Reshaping a minibinder for an outer membrane protein

A tyrosine stands out from a helix of the target, an outer membrane protein, amid leucines, lysines and glutamines. Against this site sits a 66-residue helical minibinder. All structures and binding outcomes here are inferred by computation, not observed.

The target sequence: MKKLFTILTLFISITAFSQDPFLQKSNLEAKKEAIKLTDRYNRELALSGDQILLFQQKVEEFLIRRQEIEAAGFTGKLKLDQLYKNQQEETADMQDILTHQQLQVYKQVKPEIQPLEIVKEKAKKDD

The starting binder: SEETEAKIEELIEYIEFLIEKLTELLIQDANSEGDSEYEKEDIRIEIANIIKLIIALIEMLIDALQ

This is the structural model for those sequences.
């Protein structure tokens, strides 16, 4: 009986990872936004053909992560700490895609192209 | 109102966090004198971005106080 419950629990865990369609198809909106953002960044970065898809996929990944942070219910300093860390992680991943010169431009233009939600949220909310 | 007071408190918390980050970066910049020009530029880009965020949040705070 105990071995059966252990094996069943393990199978449930495996199938949950394998059968999560949310990761595959649920964020069409994020993919569309990543395409738009990659276009805007490309005007500043002059991405090569090899870089464009990798950059777009990374932007999409971090848009989804930002949505998860917003949904997690963090407030105050914890929310900003999470958003700031997310941005830092994205920039670190971009080091593997971009040249150093492109990365410096990326860092300079990112606040204009993708302002942190804490300052953009003002324009979307009353008071 | 309670919403306005909560927003003000939240903005103050954000500004405090960013001032702490700015302080860390300024210390890092002061210690970077022997570093390459690219490493110095990276730190200064981040400092400029943090300052812009702090200014935007201060403007939002002023708006909330009016």
């Amino acid at each position: 009986m105990k071995k059966l419950f252990t094996i069943l629990t393990l199978f449930i865990s495996i199938t949950a990872f394998s059968q999560d369609p949310f990761l595959q198809k649920s964020n069409l909106e994020a993919k569309k936004e990543a395409i738009k953002l990659t276009d805007r960044y490309n005007r500043e970065l002059a991405l090569s053909g090899d870089q464009i898809l990798l950059f777009q996929q990374k932007v999409e990944e971090f848009l989804i992560r930002r949505q998860e942070i917003e949904a997690a219910g963090f407030t105050g300093k914890l929310k900003l700490d999470q958003l700031y860390k997310n941005q830092q992680e994205e920039t670190a991943d971009m080091q593997d895609i971009l040249t150093h010169q492109q990365l410096q431009v990326y860092k300079q233009v990112k606040p204009e192209i993708q302002p942190l939600e804490i300052v953009k949220e003002k324009a979307k909310k009353d008071d | 109102s309670e919403e306005t007071e909560a927003k003000i408190e939240e903005l103050i918390e954000y500004i405090e966090f960013l001032i702490e980050k700015l302080t860390e970066l300024l210390i890092q910049d002061a210690n970077s004198e022997g570093d390459s020009e690219y490493e110095k530029e990276d730190i200064r880009i981040e400092i400029a971005n943090i300052i812009k965020l702090i200014i935007a949040l201060i403007e939002m705070l002023i708006d909330a106080l009016q």

Swaps are always in the binder, and residues numbered above 66 are the target's. Each trial is compared with the baseline, the best design up to that point.

F17L and M60W change both binder helices. Phe17 rests on the target's Leu80 and Asp81, and Met60 on Val119 and Lys122. Are these swaps predicted to impair binding? Yes, severely, and no reliable bound arrangement emerges. Leucine may cover too little or tryptophan may be too bulky, but the effects cannot be separated.

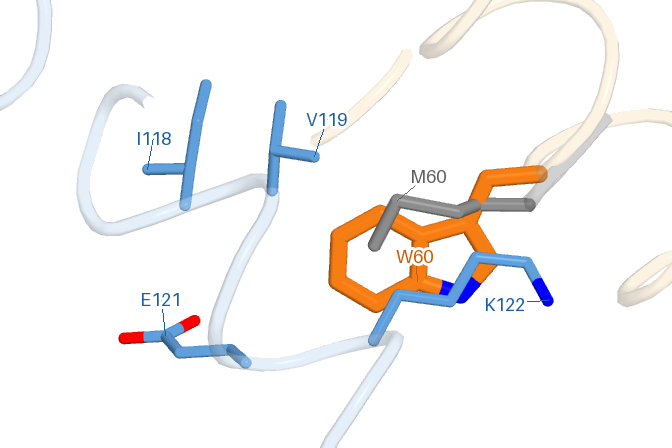
M60W beside Ile118, Val119, Glu121 and Lys122, with the old side chain gray, the new one orange and target residues blue. Dashes in these pictures mark polar contacts in a single prediction; the text follows the consensus of the predictions, so the two can differ.

I55E and I58T replace isoleucines that make no lasting target contact. Is this variant predicted to bind less well than the baseline? Yes, less well. The new residues also stay clear of the target, so contacts offer no explanation; polar side chains may weaken the binder's own core.

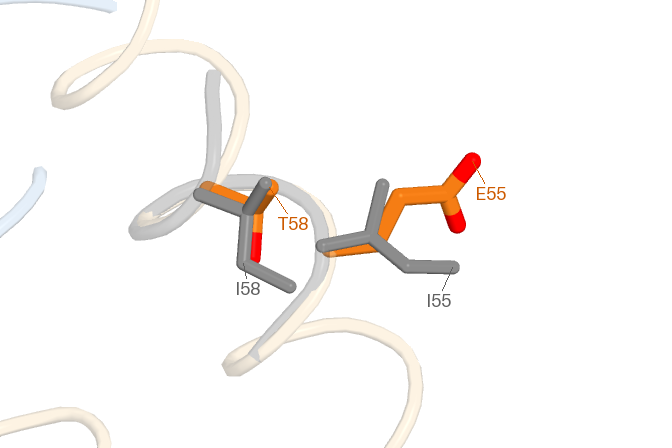
I55E and I58T, with no target residue near enough to draw.

L18F enlarges a side chain touching the target's Leu80, while E24P alters one away from the interface. Would I regret ordering this pair, going by the predictions? No, binding improves, and both swaps join the baseline. Phe18 reaches Leu80, Tyr84, Leu116 and Ile118, while Pro24 stays out of contact. The binder's Lys21 gains a salt bridge to Asp81 and Glu41 a hydrogen bond to Gln104, though Ile50 leaves Tyr84. The ring plausibly fills a hydrophobic hollow, but its effect is not isolated.

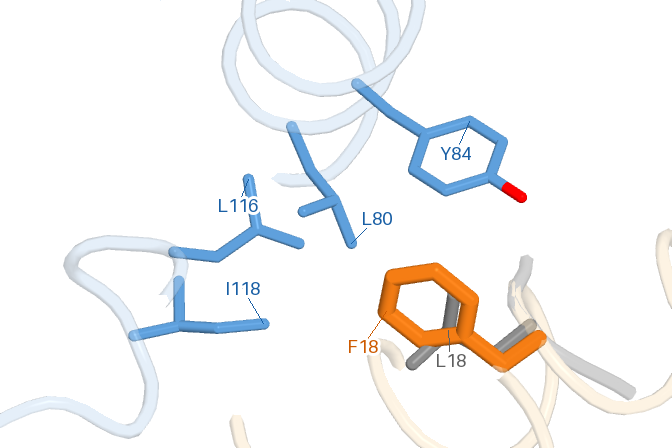
L18F among the target's Leu80, Tyr84, Leu116 and Ile118.

N49E and L53M come next. Asn49 hydrogen-bonds to the backbone of the target's Lys107 and touches Pro111; Leu53 lies against Leu116 and Val119. Would one anticipate weaker binding? Yes, much weaker binding is predicted. Met53 keeps leucine's partners, but Glu49 retains only Pro111, and Phe18 and Ile45 lose touch with Leu116 and Gln108, respectively. The missing hydrogen bond is a likely cause, since glutamate lacks asparagine's amide donor.

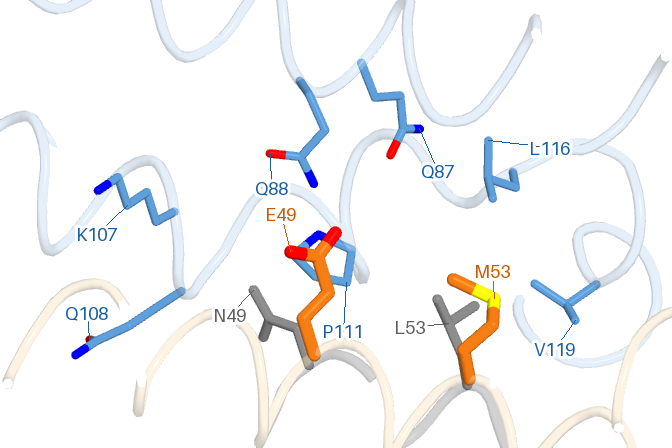
N49E and L53M near the target's Lys107, Pro111, Leu116 and Val119.

E20A shortens a glutamate that grazes the target's Lys77, and D42H replaces a salt-bridge partner of Lys107. Do they impair modelled binding? No, it stays about level, and the baseline stands. Ala20 makes no lasting contact, while His42 hydrogen-bonds to Lys107 and also meets Leu103 and Gln104, perhaps making up for the lost charge pair.

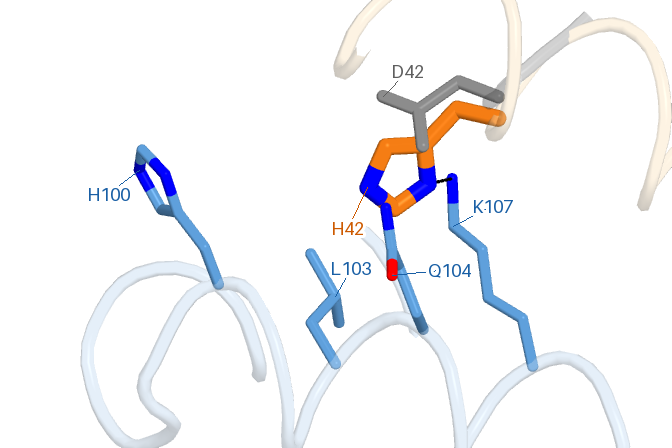
D42H beside the target's His100, Leu103, Gln104 and Lys107.

E13K reverses a charge next to the target's Lys77, and F18M removes the ring lying among Leu80, Tyr84, Leu116 and Ile118. Should this variant bind less well than the baseline? Yes, far less well by prediction, with no trustworthy placement on the target. Repulsion between lysines and poorer filling by methionine are both plausible.

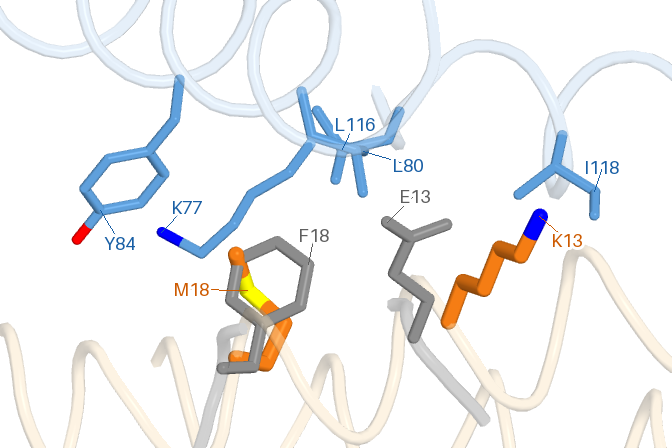
E13K and F18M with the target's Lys77, Leu80, Tyr84, Leu116 and Ile118.

Y14Q replaces a tyrosine resting on the target's Leu80 and Ile118, and F18L returns its neighbor in that patch to leucine. Would ordering these be a mistake? Probably: predicted binding falls sharply, and the binder finds no convincing position. The starting design has a defined interface with Leu18, which suggests that losing Tyr14's ring adds to the damage.

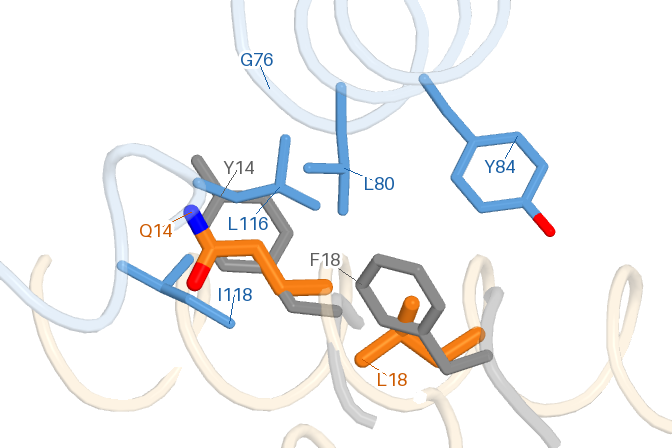
Y14Q and F18L near the target's Gly76, Leu80, Tyr84, Leu116 and Ile118.

D35L, in a binder loop, and A64V, near the end of the second helix, change residues with no persistent target contact. Should one expect weaker binding? No, better binding is predicted, and both swaps enter the baseline. Neither new residue engages the target. However, the binder's Tyr38 gains a hydrogen bond to the His100 backbone, and settles against Gln104 with another from its own backbone, while Glu41 loses its bond to Gln104. The benefit may be indirect, through a shift near the loop.

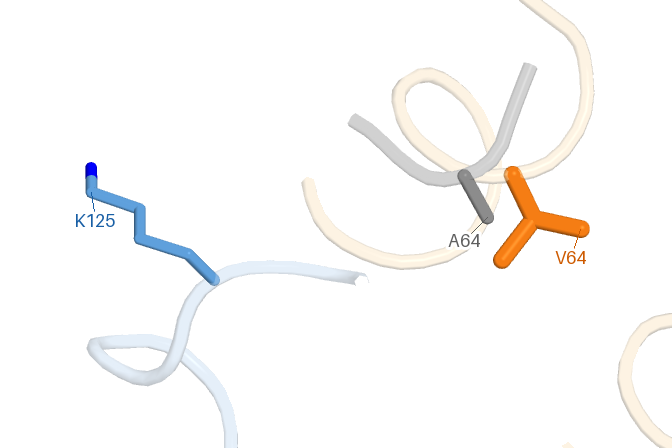
A64V with the target's Lys125.

K21M changes a lysine lying against the target's Tyr84, and N49S shortens the asparagine bonded to the Lys107 backbone. Is binding predicted to suffer? Yes, greatly. Met21 still meets Tyr84, but Ser49 loses the hydrogen bond and only brushes Pro111. Phe17 also parts from Tyr84, and Phe18 from Ile118. Serine is probably too short to stand in for asparagine, though Met21 may contribute.

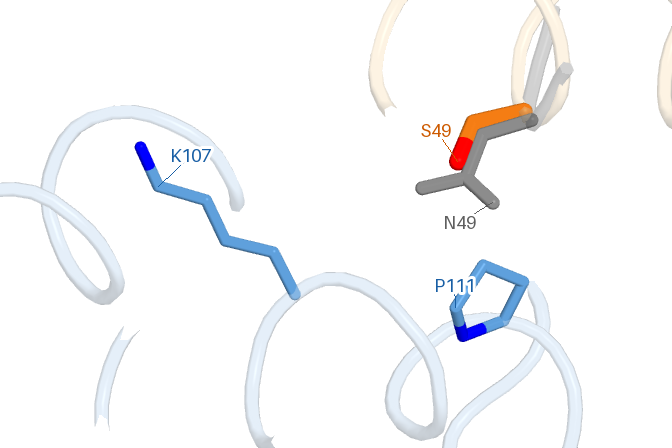
N49S beside the target's Lys107 and Pro111.

E41L and E46Q remove negative charges: Glu41 touches the target's Gln104, and Glu46 now only skims Tyr84 and Gln88. Does this variant bind less well than the baseline in the model? No, about as well, and it is not kept. Leu41 maintains the Gln104 contact and Gln46 has no regular partner, so neither charge seems essential.

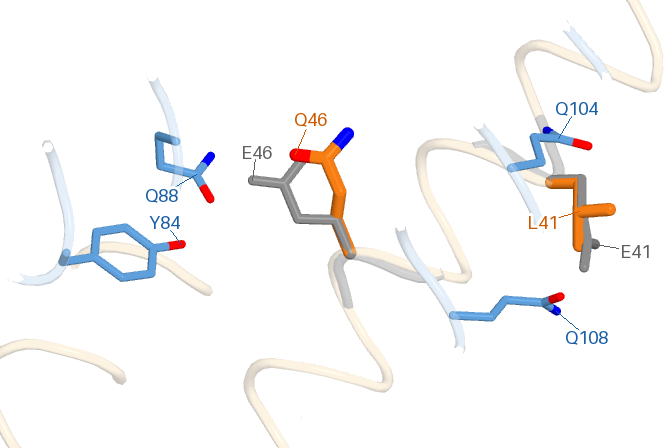
E41L and E46Q near the target's Tyr84, Gln88, Gln104 and Gln108.

P24E restores a glutamate away from the target, and L53P replaces the leucine against Leu116 and Val119. Would I regret this order? Probably, as predicted binding gets worse. Glu24 stays out of contact, and Pro53 has only a faint contact with Val119, although Ile50 returns to Tyr84. Proline likely covers less hydrophobic surface and may distort the helix.

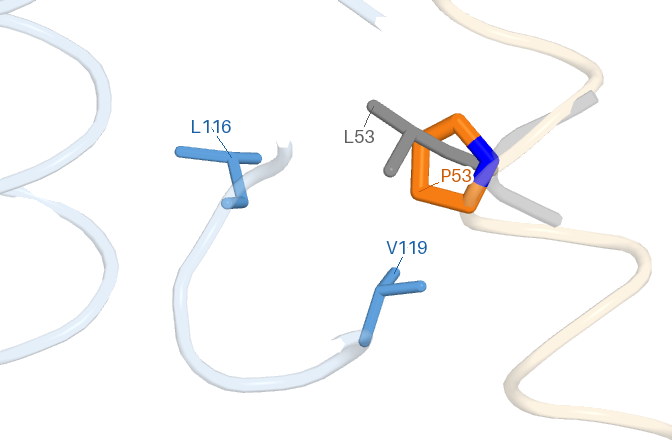
L53P beside the target's Leu116 and Val119.

E20K changes the glutamate just within reach of the target's Lys77, and E41V the one against Gln104. Would one anticipate a loss of binding? No, comparable binding is expected, and the baseline is unchanged. Val41 still touches Gln104, while Lys20 brings a like charge near Lys77 at little apparent cost, perhaps because it sits at the interface's rim.

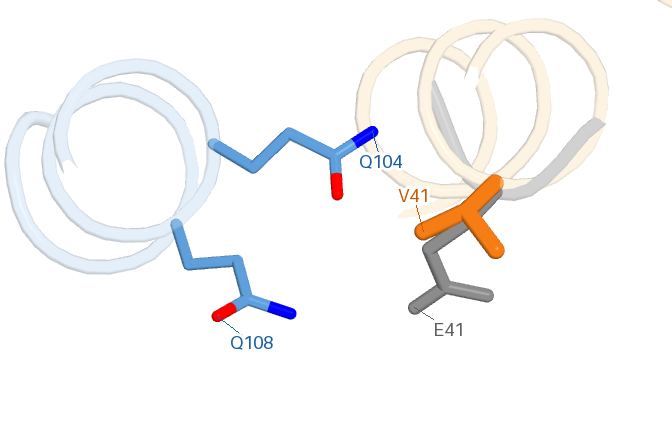
E41V beside the target's Gln104 and Gln108.

E13D shortens the glutamate against the target's Lys77, and N49L replaces the amide bonded to the Lys107 backbone. Do these swaps impair computed binding? Yes, heavily. Asp13 keeps its contact and Leu49 touches Tyr84 and Pro111, but the hydrogen bond is gone, as is Tyr38's to His100. Phe17 and Phe18 each lose a partner. New polar links from Glu16 to Lys77 and Glu46 to Tyr84 do not compensate, suggesting that position 49 needs more than nonpolar bulk.

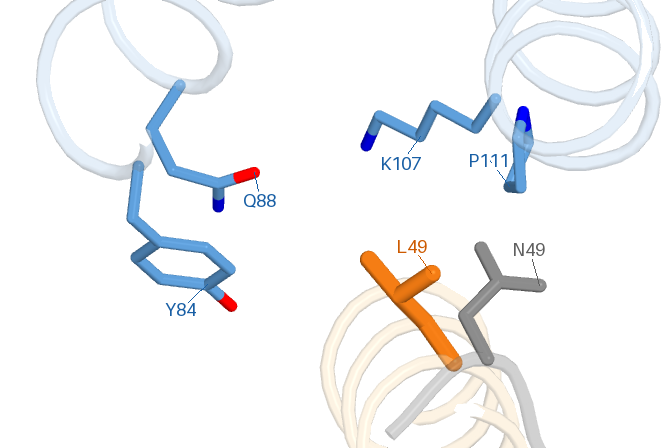
N49L among the target's Tyr84, Gln88, Lys107 and Pro111.

A56F enlarges an alanine facing the target's Val119, and L57M alters a leucine touching Ile118 and Val119. Is this variant expected to bind less well than the baseline? Yes, far less well. Phe56 meets Val119, but Met57 and Leu53 both lose it, and Phe18 loses Ile118. The bulky ring may wedge the surfaces apart, though methionine could share the blame.

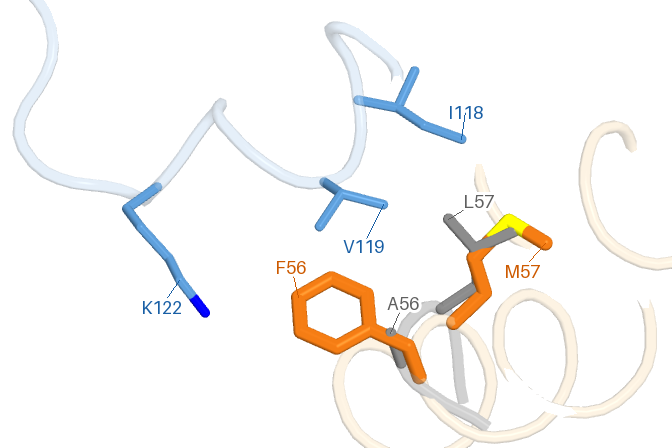
A56F and L57M near the target's Ile118, Val119 and Lys122.

Y38K replaces the tyrosine hydrogen-bonded to the target's His100 and Gln104, and M60L the methionine against Val119 and Lys122. Would I be sorry to have ordered them? Probably, since predicted binding drops steeply. Lys38 touches His100 without either hydrogen bond, and Leu60 keeps only Lys122. Ile45 slips off Gln104 and Phe17 off Lys77, while Glu16 and Glu46 gain polar links. Both ends of the helix seem to lose their grip.

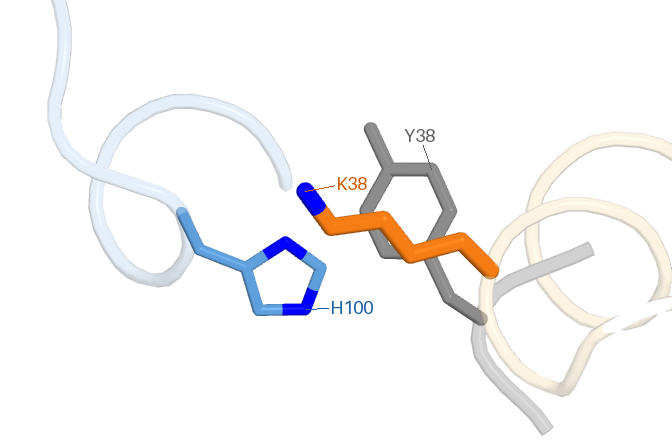
Y38K beside the target's His100, with the old binder overlaid on the new pose.

N49E is now paired with L53I, changing the asparagine bonded to the target's Lys107 backbone and the leucine against Leu116 and Val119. Would one anticipate weaker binding? Yes, the prediction is much weaker. Glu49 touches Pro111 without the hydrogen bond, and Ile53 scarcely reaches leucine's partners. Tyr38 loses its hydrogen bonds and Phe17 leaves Tyr84, while Glu16 and Glu46 again gain links. The lost amide is the recurring suspect, though isoleucine's branching may also fit poorly.

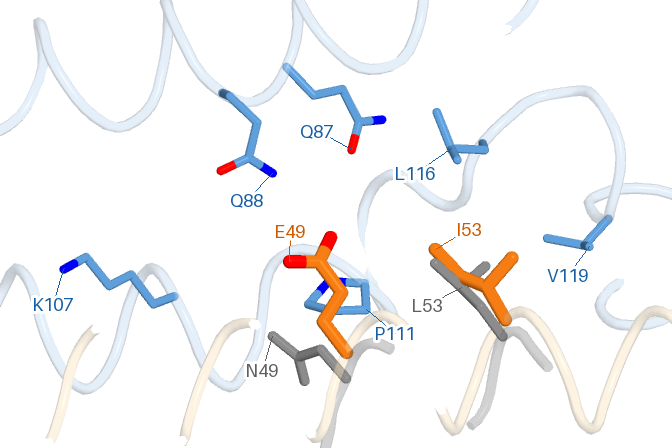
N49E and L53I near the target's Lys107, Pro111, Leu116 and Val119.

The best design overall carries L18F, E24P, D35L and A64V. It is predicted to bind far better than the start, with a confidently modelled interface.

Its sequence: SEETEAKIEELIEYIEFFIEKLTPLLIQDANSEGLSEYEKEDIRIEIANIIKLIIALIEMLIDVLQ

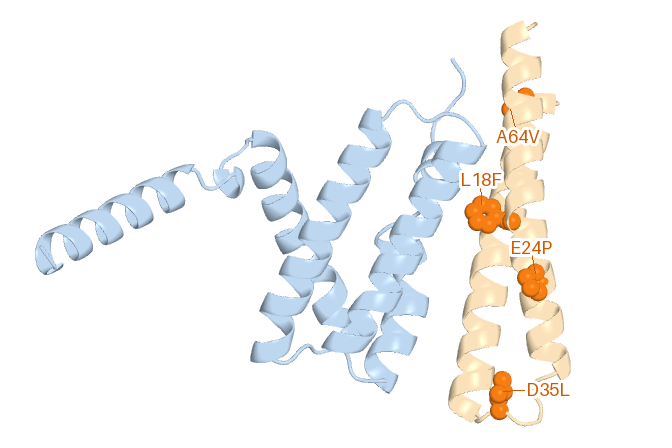
The final complex, with the target pale blue, the binder pale orange and side chains that differ from the start as orange spheres.

What, then, does this target want from a binder? With the caution that every swap comes in a pair, the predictions favor aromatic rings at binder positions 14, 17 and 18, covering the target's Leu80, Tyr84, Leu116 and Ile118. Around the target's Val119, they favor leucines at 53 and 57, a small residue at 56 and methionine at 60. They also favor Asn49 bonded to the Lys107 backbone, since every variant lacking it fares far worse, and Tyr38 against His100 and Gln104.

Binder positions 20, 41 and 46 appear tolerant, and 42 accepts aspartate or histidine. The predictions argue against extra bulk near Val119, proline at 53, lysine at 13 facing the target's Lys77, and polar replacements for the binder's Ile55 and Ile58, even though neither holds the target directly.